Mutating a nanobody against a GNAT family acetyltransferase, step by step

The target is a GNAT family acetyltransferase from Cyanidiaceae, and the sequence used here may be a single domain of it.

Target sequence: MSKIIDQQSLMHLYNIMRLKQVKQIDLEQLEALYQQVGWCHRPRRKLHQLMKQSWLCLAIYHQDEGQKHQLIGFGRVVSDQTWNATIWDVVIHPDYQRQGLGKYLVYQMIRLVKRQDIRHITLFAESRALSFYQHLGFEIYAKGMFWFG

Starting nanobody sequence: QVQLVESGGGLVQPGGSLRLSCAASGFTEVPFYMAWFRQAPGKEREGVSWLDVLGGDTTYVDSVKDRFTISRHNANNTVYLQMNMLKPEDTAIYYCAAASSYSERGGPSDFNYWGQGTQVTVSS

The two are predicted to dock like this:
Amino acid sequence: MSKIIDQQSLMHLYNIMRLKQVKQIDLEQLEALYQQVGWCHRPRRKLHQLMKQSWLCLAIYHQDEGQKHQLIGFGRVVSDQTWNATIWDVVIHPDYQRQGLGKYLVYQMIRLVKRQDIRHITLFAESRALSFYQHLGFEIYAKGMFWFG
Amino acid sequence: QVQLVESGGGLVQPGGSLRLSCAASGFTEVPFYMAWFRQAPGKEREGVSWLDVLGGDTTYVDSVKDRFTISRHNANNTVYLQMNMLKPEDTAIYYCAAASSYSERGGPSDFNYWGQGTQVTVSS
Repeated sequence: MSKIIDQQSLMHLYNIMRLKQVKQIDLEQLEALYQQVGWCHRPRRKLHQLMKQSWLCLAIYHQDEGQKHQLIGFGRVVSDQTWNATIWDVVIHPDYQRQGLGKYLVYQMIRLVKRQDIRHITLFAESRALSFYQHLGFEIYAKGMFWFG
Repeated sequence: QVQLVESGGGLVQPGGSLRLSCAASGFTEVPFYMAWFRQAPGKEREGVSWLDVLGGDTTYVDSVKDRFTISRHNANNTVYLQMNMLKPEDTAIYYCAAASSYSERGGPSDFNYWGQGTQVTVSS
């Protein structure tokens, strides 16, 4: 029973999800997504600004029929579009994790960055995410410096 | 278990049309690409069309561009290949394939899952 249900659930998820590059997003949903993954509250005014200031924003939507599109994944890239790009805020809704969506999102950001002939792609990973990013081809770069003010 | 099952092949006259279907099931992660490959008698398997599953981008080998269209049905996890203006040179076994890693316009070695194929024959 669970095997059949799991296969049907993944088929449904596969058929009704879409990744899009976005310039605008429902800020209420984005705020909720950050909260669902346990991050510090980010007021909508700040989220509005990060949407405007990020070079690339990618969203994954769950397209339930008869329902409004649900935001289930988000990530963004900050760059002056010359030599460097930094990935920020890769988040997947808890109910949709462990299905390859994070991997898909990061690879799409890398693809878009590389299309602009930018070869230096960086990010800051929490300790529990190091293995995830290493499997995607990132290496730990030990010369990072933080100002903790 | 991942399963890809092709259907829709057959015999058709030059200039005719066919629509191939690939029913996909058993994935534990969303594949990056789904693709159609074909293999004519005595020849190597070659890529025909590629679909970025969540992103929606499509790519085609030059010999089928403007004649073939890859698409996806949202509700039933099926990928299609609409083949128009068919030529005898399109005669082949057509295979559906899926890739679990990033590979823009990848070859057969970049694809992890394969269907058993469906025969398309174009002859007068």

Every structure and every effect on binding described here is a model's prediction, and experiments could turn out differently. Residues are numbered sequentially along each chain, not by an antibody scheme.

The first mutant changes S to T at position 100 of the nanobody, in CDR3. The model doesn't settle on a placement for the starting nanobody, so what S100 touches is unknown. Once this mutation is introduced, the predicted interaction between the nanobody and the target persists essentially unaltered, and the parent sequence stays as it was. In the mutant's model, the backbone of T100 hydrogen-bonds to the target's K103. That bond doesn't come from the side chain, and serine and threonine are both small and polar, which may be why the swap matters so little.

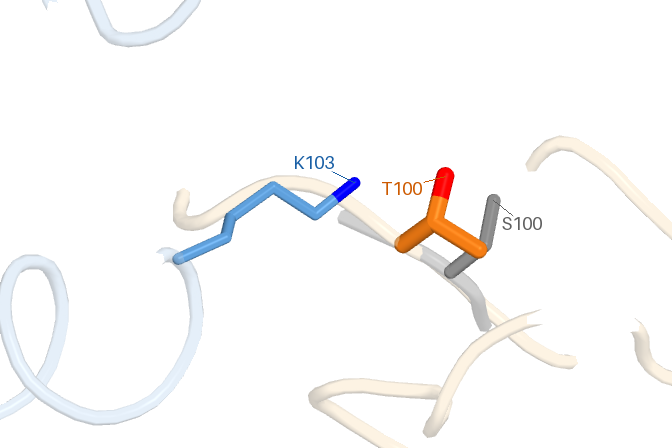
S to T at position 100 of the nanobody, with the old side chain in gray, the new one in orange and the target's K103 in blue. Throughout, dashed lines are the polar contacts of just the one model drawn; the text goes by what most predictions agree on, which may be fewer bonds.

The next mutation is E to D at position 104, also in CDR3. It keeps the negative charge but shortens the side chain. Again, there is no reliable picture of what the old residue touches. If E104 becomes D, binding is predicted to go up, and the mutation is carried forward. The new D104 makes only slight contact with the target's K114. Opposite charges suit each other there, but glutamate carries the same charge, and so light a touch doesn't explain the gain.

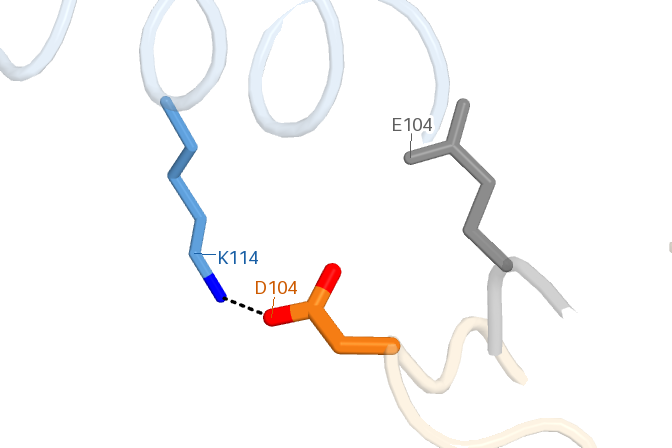
E to D at position 104, shown near the target's K114, with the old nanobody laid onto the new pose.

Now G becomes E at position 55, in CDR2. In the parent sequence, the backbone of G55 hydrogen-bonds to the target's Y104, and glycine has no side chain to add anything more. Variant G55 to E, scored against the target: a large predicted loss in affinity. The parent sequence is kept. The model no longer finds a dependable placement for the nanobody, so there are no new contacts to read. Glutamate brings both bulk and charge to a spot that had neither, and either could be the problem.

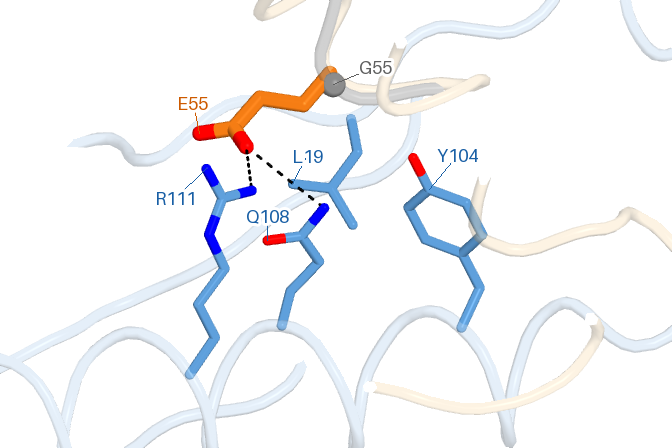
G to E at position 55, with the target's L19, Y104, Q108 and R111.

Next door, L becomes I at position 54. L54 packs against the target's M17 and Y104, while its backbone pairs with the backbone of L19 and also hydrogen-bonds to Y104. When introduced into this nanobody, the mutation is predicted to impair binding severely, so L54 stays. The modelled pose becomes unreliable. Isoleucine is as greasy as leucine and about the same size, but it branches closer to the backbone, so shape is the likelier culprit than any loss of hydrophobicity.

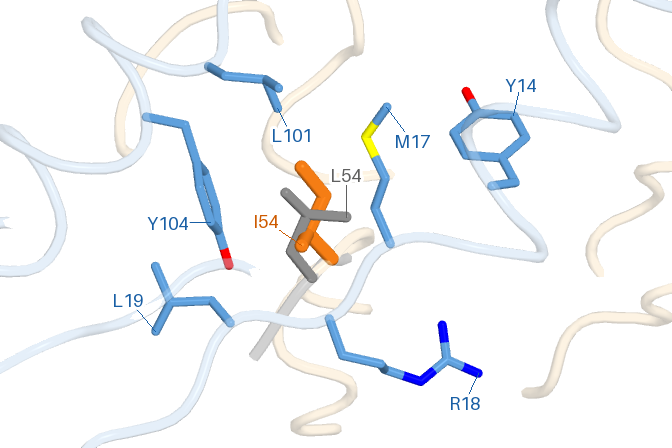
L to I at position 54, with nearby target residues including M17, L19 and Y104.

In CDR1, V becomes W at position 30. V30 packs on the target's Y14 and Y104, and its backbone pairs with the backbone of Q99. Once W is introduced, the predicted interaction weakens dramatically, and the parent sequence doesn't change. No trustworthy pose remains. Tryptophan is far larger than valine, and a reasonable inference is that it doesn't fit in the space valine fills.

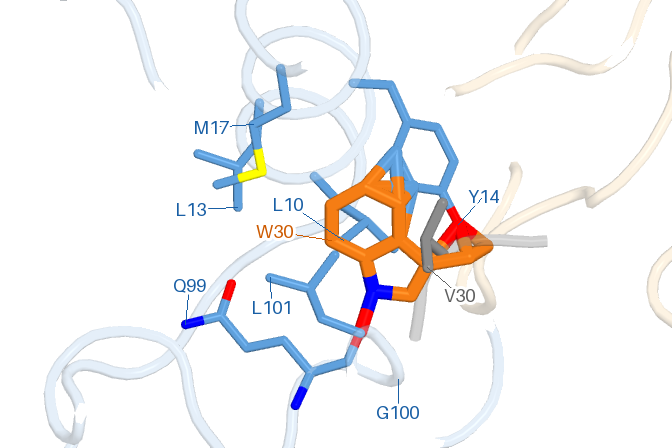
V to W at position 30, with nearby target residues including Y14, Q99 and G100.

Back in CDR3, S becomes D at position 101. S101 rests against the ring of the target's Y107 and does little else. If this mutation is applied, binding is predicted to go up, and D101 joins the parent sequence. The aspartate keeps its contact with Y107, adds a hydrogen bond to it and forms a salt bridge with the target's K103. Pairing a negative charge with a lysine is a natural explanation for the gain. Farther away, the nanobody's N77 picks up packing on the target's H12, while P31 loses its packing on Y14.

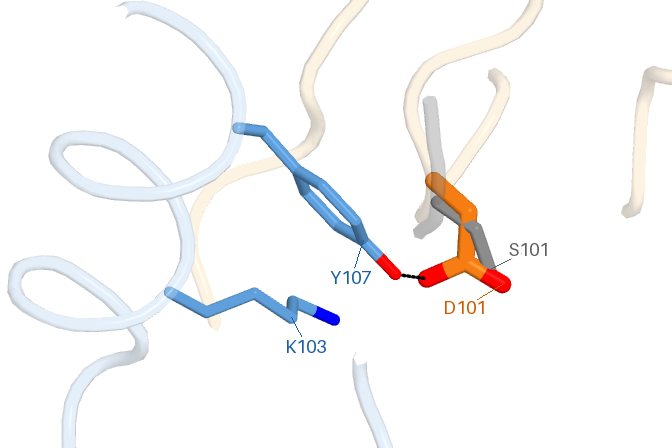
S to D at position 101, with the target's K103 and Y107.

G to E at position 55 now gets another test, this time with D101 in place. In this parent sequence, G55 makes only light contact with the target's L19 and Y104. Variant G55 to E, scored against the target: a large predicted loss in affinity, so glycine remains. This time the mutant's contacts can be read, and they look attractive: a backbone hydrogen bond to Y104, a side-chain hydrogen bond to Q108 and a salt bridge with R111. The nanobody's N74 also trades a hydrogen bond to R18 for a backbone one to N15. One possible reason for the loss is that D52 of the nanobody already pairs with R111, so E55 sets a second negative charge beside the first.

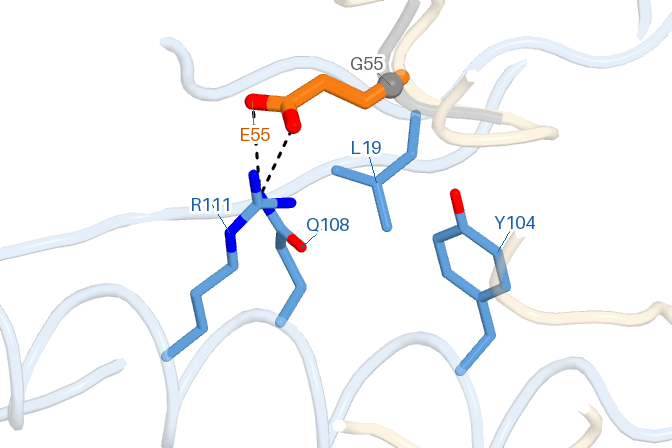
G to E at position 55 in the nanobody carrying D101, with the target's L19, Y104, Q108 and R111.

The next mutation falls on that neighbor, D to T at position 52 in CDR2. D52 hydrogen-bonds to the target's Y104 and Q108 and forms a salt bridge with R111. When introduced into this nanobody, the mutation is predicted to improve binding, and T52 is carried forward. On paper, that is a surprise, because the threonine merely packs on R111. Elsewhere, though, the nanobody's D57 gains a hydrogen bond to Q108 and packing on R111, and P31 packs on Y14 again, while N77 lets go of H12. Perhaps one acid serves this arginine better than two that repel each other.

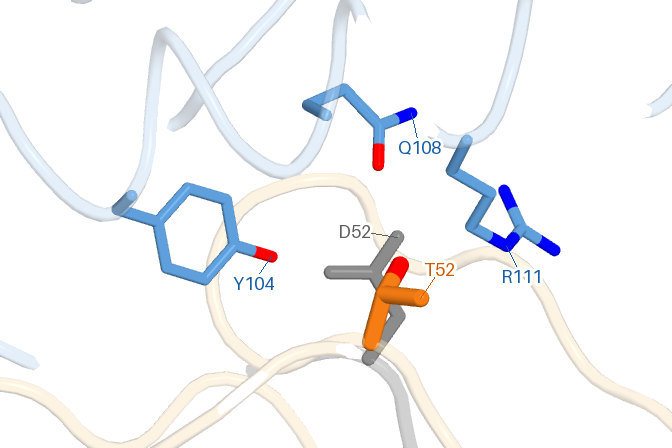
D to T at position 52, with the target's Y104, Q108 and R111.

Two mutations arrive together in CDR1: T to N at position 28 and E to M at position 29. T28 lightly touches several target residues, among them Q7, L10 and Y14. E29 does more, with a salt bridge to K103, packing on Q99 and G100, and a backbone hydrogen bond to Y14. Once both mutations are introduced, the predicted interaction weakens dramatically, and the parent sequence is kept. The model loses its grip on the pose. Methionine can't replace the charge that E29 offers K103, which may be the main cost, but this mutant can't separate the two changes.

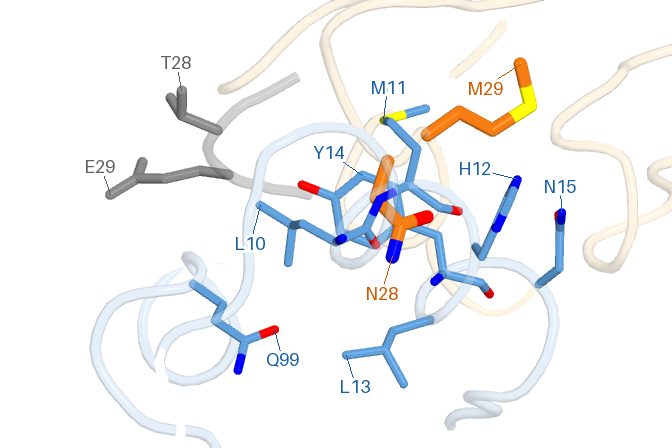
T to N at position 28 and E to M at position 29, laid onto the earlier design's pose near target residues including Y14, N15 and Q99.

S to T at position 100 returns on the updated parent sequence, where S100 makes slight contact with the target's K103 and Y107. If this mutation is applied, binding is predicted to stay flat, and serine is retained. As before, the backbone of T100 hydrogen-bonds to K103. The nanobody's E29 loses its packing on Q99 and G100, so the new bond may simply be offset by that loss.

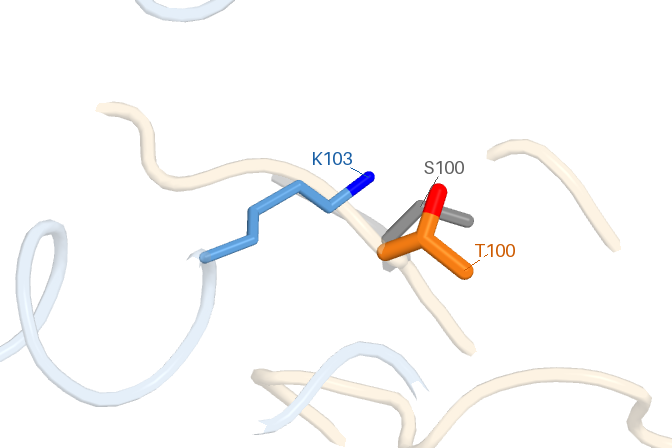
S to T at position 100 in the updated nanobody, with the target's K103.

Another pair follows: E to L at position 29 in CDR1, and V to W at position 53 in CDR2. E29 has the contacts already described, including its salt bridge with the target's K103, and the backbone of V53 hydrogen-bonds to Y104. Variant E29 to L with V53 to W, scored against the target: a large predicted loss in affinity, with neither change kept. No dependable pose survives. Leucine, like methionine, gives up the negative charge facing K103, but the bulky tryptophan could be equally to blame.

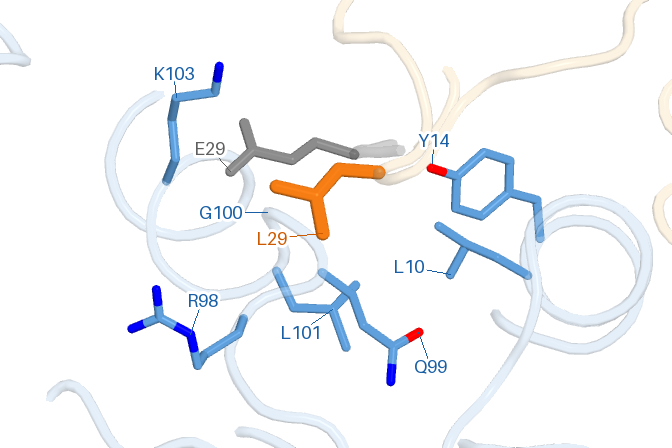
E to L at position 29, from the mutant that also carries V to W at position 53, laid onto the earlier design's pose near target residues including Y14, Q99 and K103.

Position 27, at the edge of CDR1, changes from F to A. The ring of F27 packs on the target's M11 and Y14. When introduced into this nanobody, the mutation is predicted to impair binding severely, and F27 stays. The pose becomes unreliable here too. Alanine is too small to cover the same greasy, aromatic surface, which fits the size of the loss.

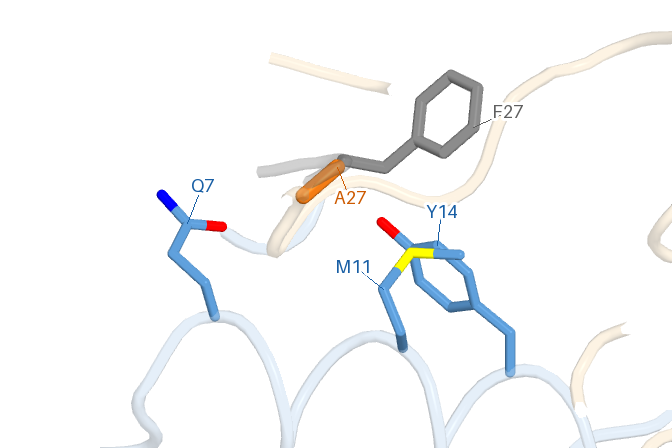
F to A at position 27, laid onto the earlier design's pose with the target's Q7, M11 and Y14.

In CDR2, D becomes Y at position 57. D57 holds the target's R111 through a salt bridge and packing, and it hydrogen-bonds to Q108. Once tyrosine is introduced, the predicted interaction weakens dramatically, leaving the parent sequence as it was. There is no settled pose to examine. Tyrosine can still form hydrogen bonds, but it has no negative charge for the arginine, and it is much bulkier.

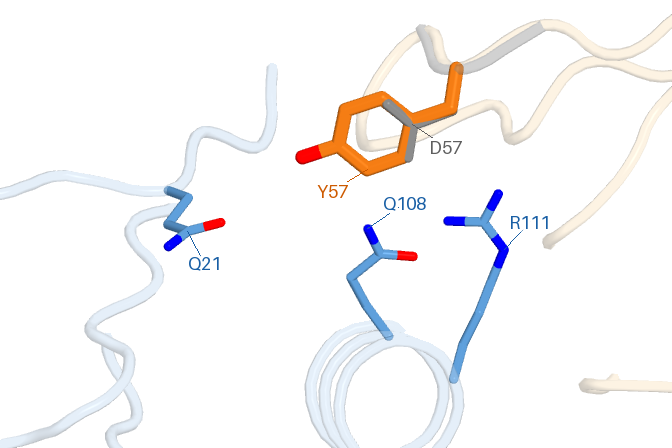
D to Y at position 57, laid onto the earlier design's pose with the target's Q21, Q108 and R111.

The same position is then tested with a small residue, D to S, set against the same contacts with R111 and Q108. If this mutation is applied, binding is predicted to go down sharply, and D57 is retained. Once more the model can't place the nanobody with any certainty. Serine is small and polar, so bulk can't be the problem here. The missing negative charge is the more likely explanation, and it would cover tyrosine as well.

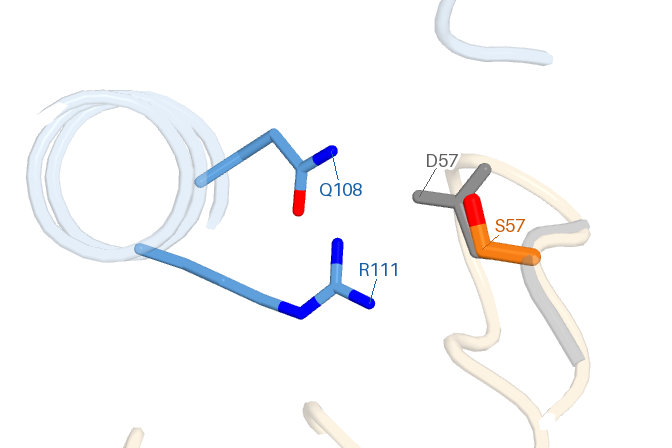
D to S at position 57, laid onto the earlier design's pose with the target's Q108 and R111.

Two more CDR1 mutations come as a pair: V to L at position 30 and Y to G at position 33. V30 sits among the target's Y14, G100, L101 and Y104, with backbone hydrogen bonds to Y14 and Q99. Y33 only grazes R111. Variant V30 to L with Y33 to G, scored against the target: a large predicted loss in affinity, so both original residues stay. The pose is no longer reliable. V30 has much more to lose than Y33, and leucine is somewhat larger than valine, but the pairing leaves the cause open.

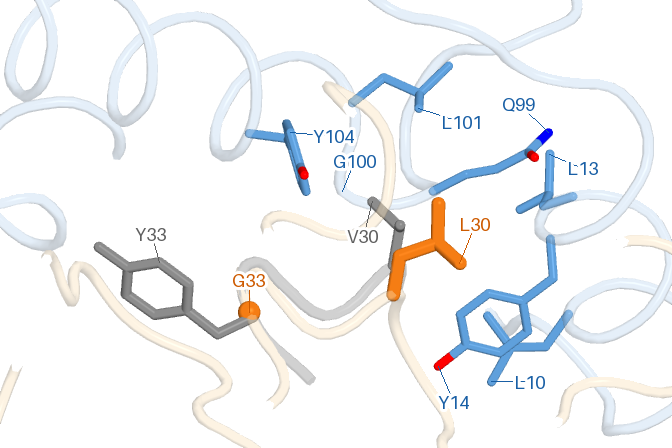
V to L at position 30 and Y to G at position 33, with target residues including Y14, Q99, L101 and Y104.

The next mutant changes two CDR2 positions, G to E at 55 and D to E at 57. G55 offers the target's Y104 a backbone hydrogen bond, while D57 bridges to R111 and hydrogen-bonds to Q108. When introduced into this nanobody, the two mutations together are predicted to improve binding, and both are carried forward. E55 now packs on L19, Y104 and Q108 and hydrogen-bonds to the last two. E57 forms salt bridges with both R111 and R115, though T52 gives up its packing on R111. The longer acid at 57 may let one residue serve two arginines while E55 deals with polar neighbors. Neither mutation can claim the gain alone, and the earlier tests of E55 were made with D52 still present.

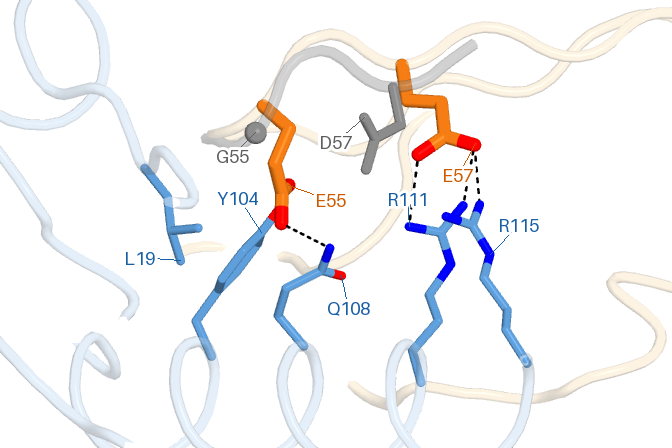
G to E at position 55 and D to E at position 57, with the target's L19, Y104, Q108, R111 and R115.

L54 is tested again, now as L to W. The leucine packs on the target's M17, L19 and Y104, and its backbone bonds with L19 and Y104 are still in place. Once tryptophan is introduced, the predicted interaction weakens dramatically, and leucine stays. The modelled pose falls apart. Tryptophan is hydrophobic but much larger, so a poor fit is again the simplest inference, in line with the result for isoleucine.

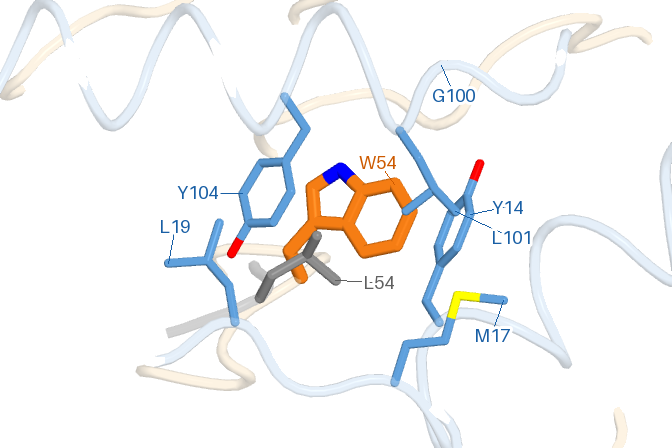
L to W at position 54, with target residues including M17, L19 and Y104.

Finally, T goes back to D at position 52, in a nanobody that now carries E55 and E57. T52 makes only light contact with the target's Y104 and R111. If this mutation is applied, binding is predicted to go down sharply, and T52 is kept. D52 does gain a salt bridge with R111 and a hydrogen bond to Y104. In exchange, the side chain of E55 loses its hydrogen bond to Y104 and its packing there, and the nanobody's F32 loses its packing on R111. Three acids so close together probably repel one another, at the expense of contacts that were already working.

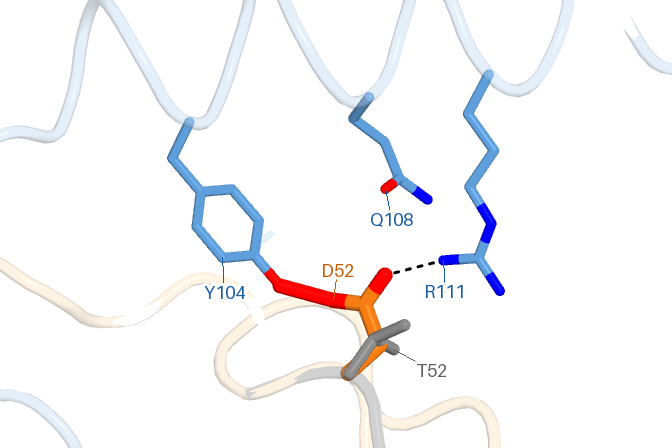
T to D at position 52, with the target's Y104, Q108 and R111.

The best design overall is therefore the parent sequence that carries D104, D101, T52, E55 and E57. It is predicted to bind far better than the starting nanobody, and the model now places it with confidence.

Final nanobody sequence: QVQLVESGGGLVQPGGSLRLSCAASGFTEVPFYMAWFRQAPGKEREGVSWLTVLEGETTYVDSVKDRFTISRHNANNTVYLQMNMLKPEDTAIYYCAAASDYSDRGGPSDFNYWGQGTQVTVSS

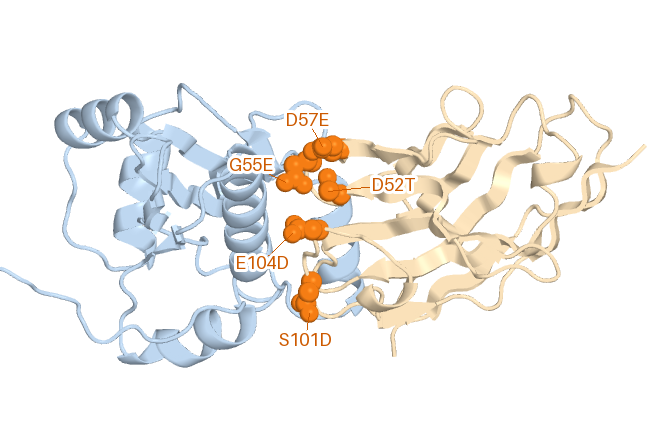
The whole final complex, with the target in pale blue, the nanobody in pale orange and the side chains that differ from the start as orange spheres.

What does this target want from a binder? The predictions favor a snug hydrophobic core ringed by well-placed negative charges. In the core, position 54 wants leucine, since both isoleucine and tryptophan cost a great deal. Position 30 wants valine: tryptophan fails there alone, and leucine fails in a pair that leaves its own effect uncertain. Position 27 wants a large aromatic residue rather than alanine, to cover the target's M11 and Y14.

Around that core, the target presents K103, R111, K114 and R115. Position 57 needs an acid, because tyrosine and serine both fail, while glutamate works alongside E55. Aspartate at 101 suits K103 and Y107, and aspartate at 104 is favored over glutamate, for reasons the contacts don't make clear. Glutamate at 29 also looks important for K103, though both mutants that removed it carried a second change.

More negative charge isn't always better, however. Position 52 does better with threonine than with aspartate in both backgrounds tested, even though aspartate forms the more impressive contacts. Glutamate at 55 fails twice beside D52 and succeeds only with T52 and E57 present, so it is best treated as part of that combination. Position 100 tolerates serine or threonine equally. F32 and Y102 pack on the target's helix around Y107 and R111, and R72, N74 and A75 hydrogen-bond near Y14 and N15. None of these five was mutated, so keeping them is a sensible default rather than a tested rule. The predictions advise against bulk in the core, against losing the acid at 57, and against crowding acids around R111.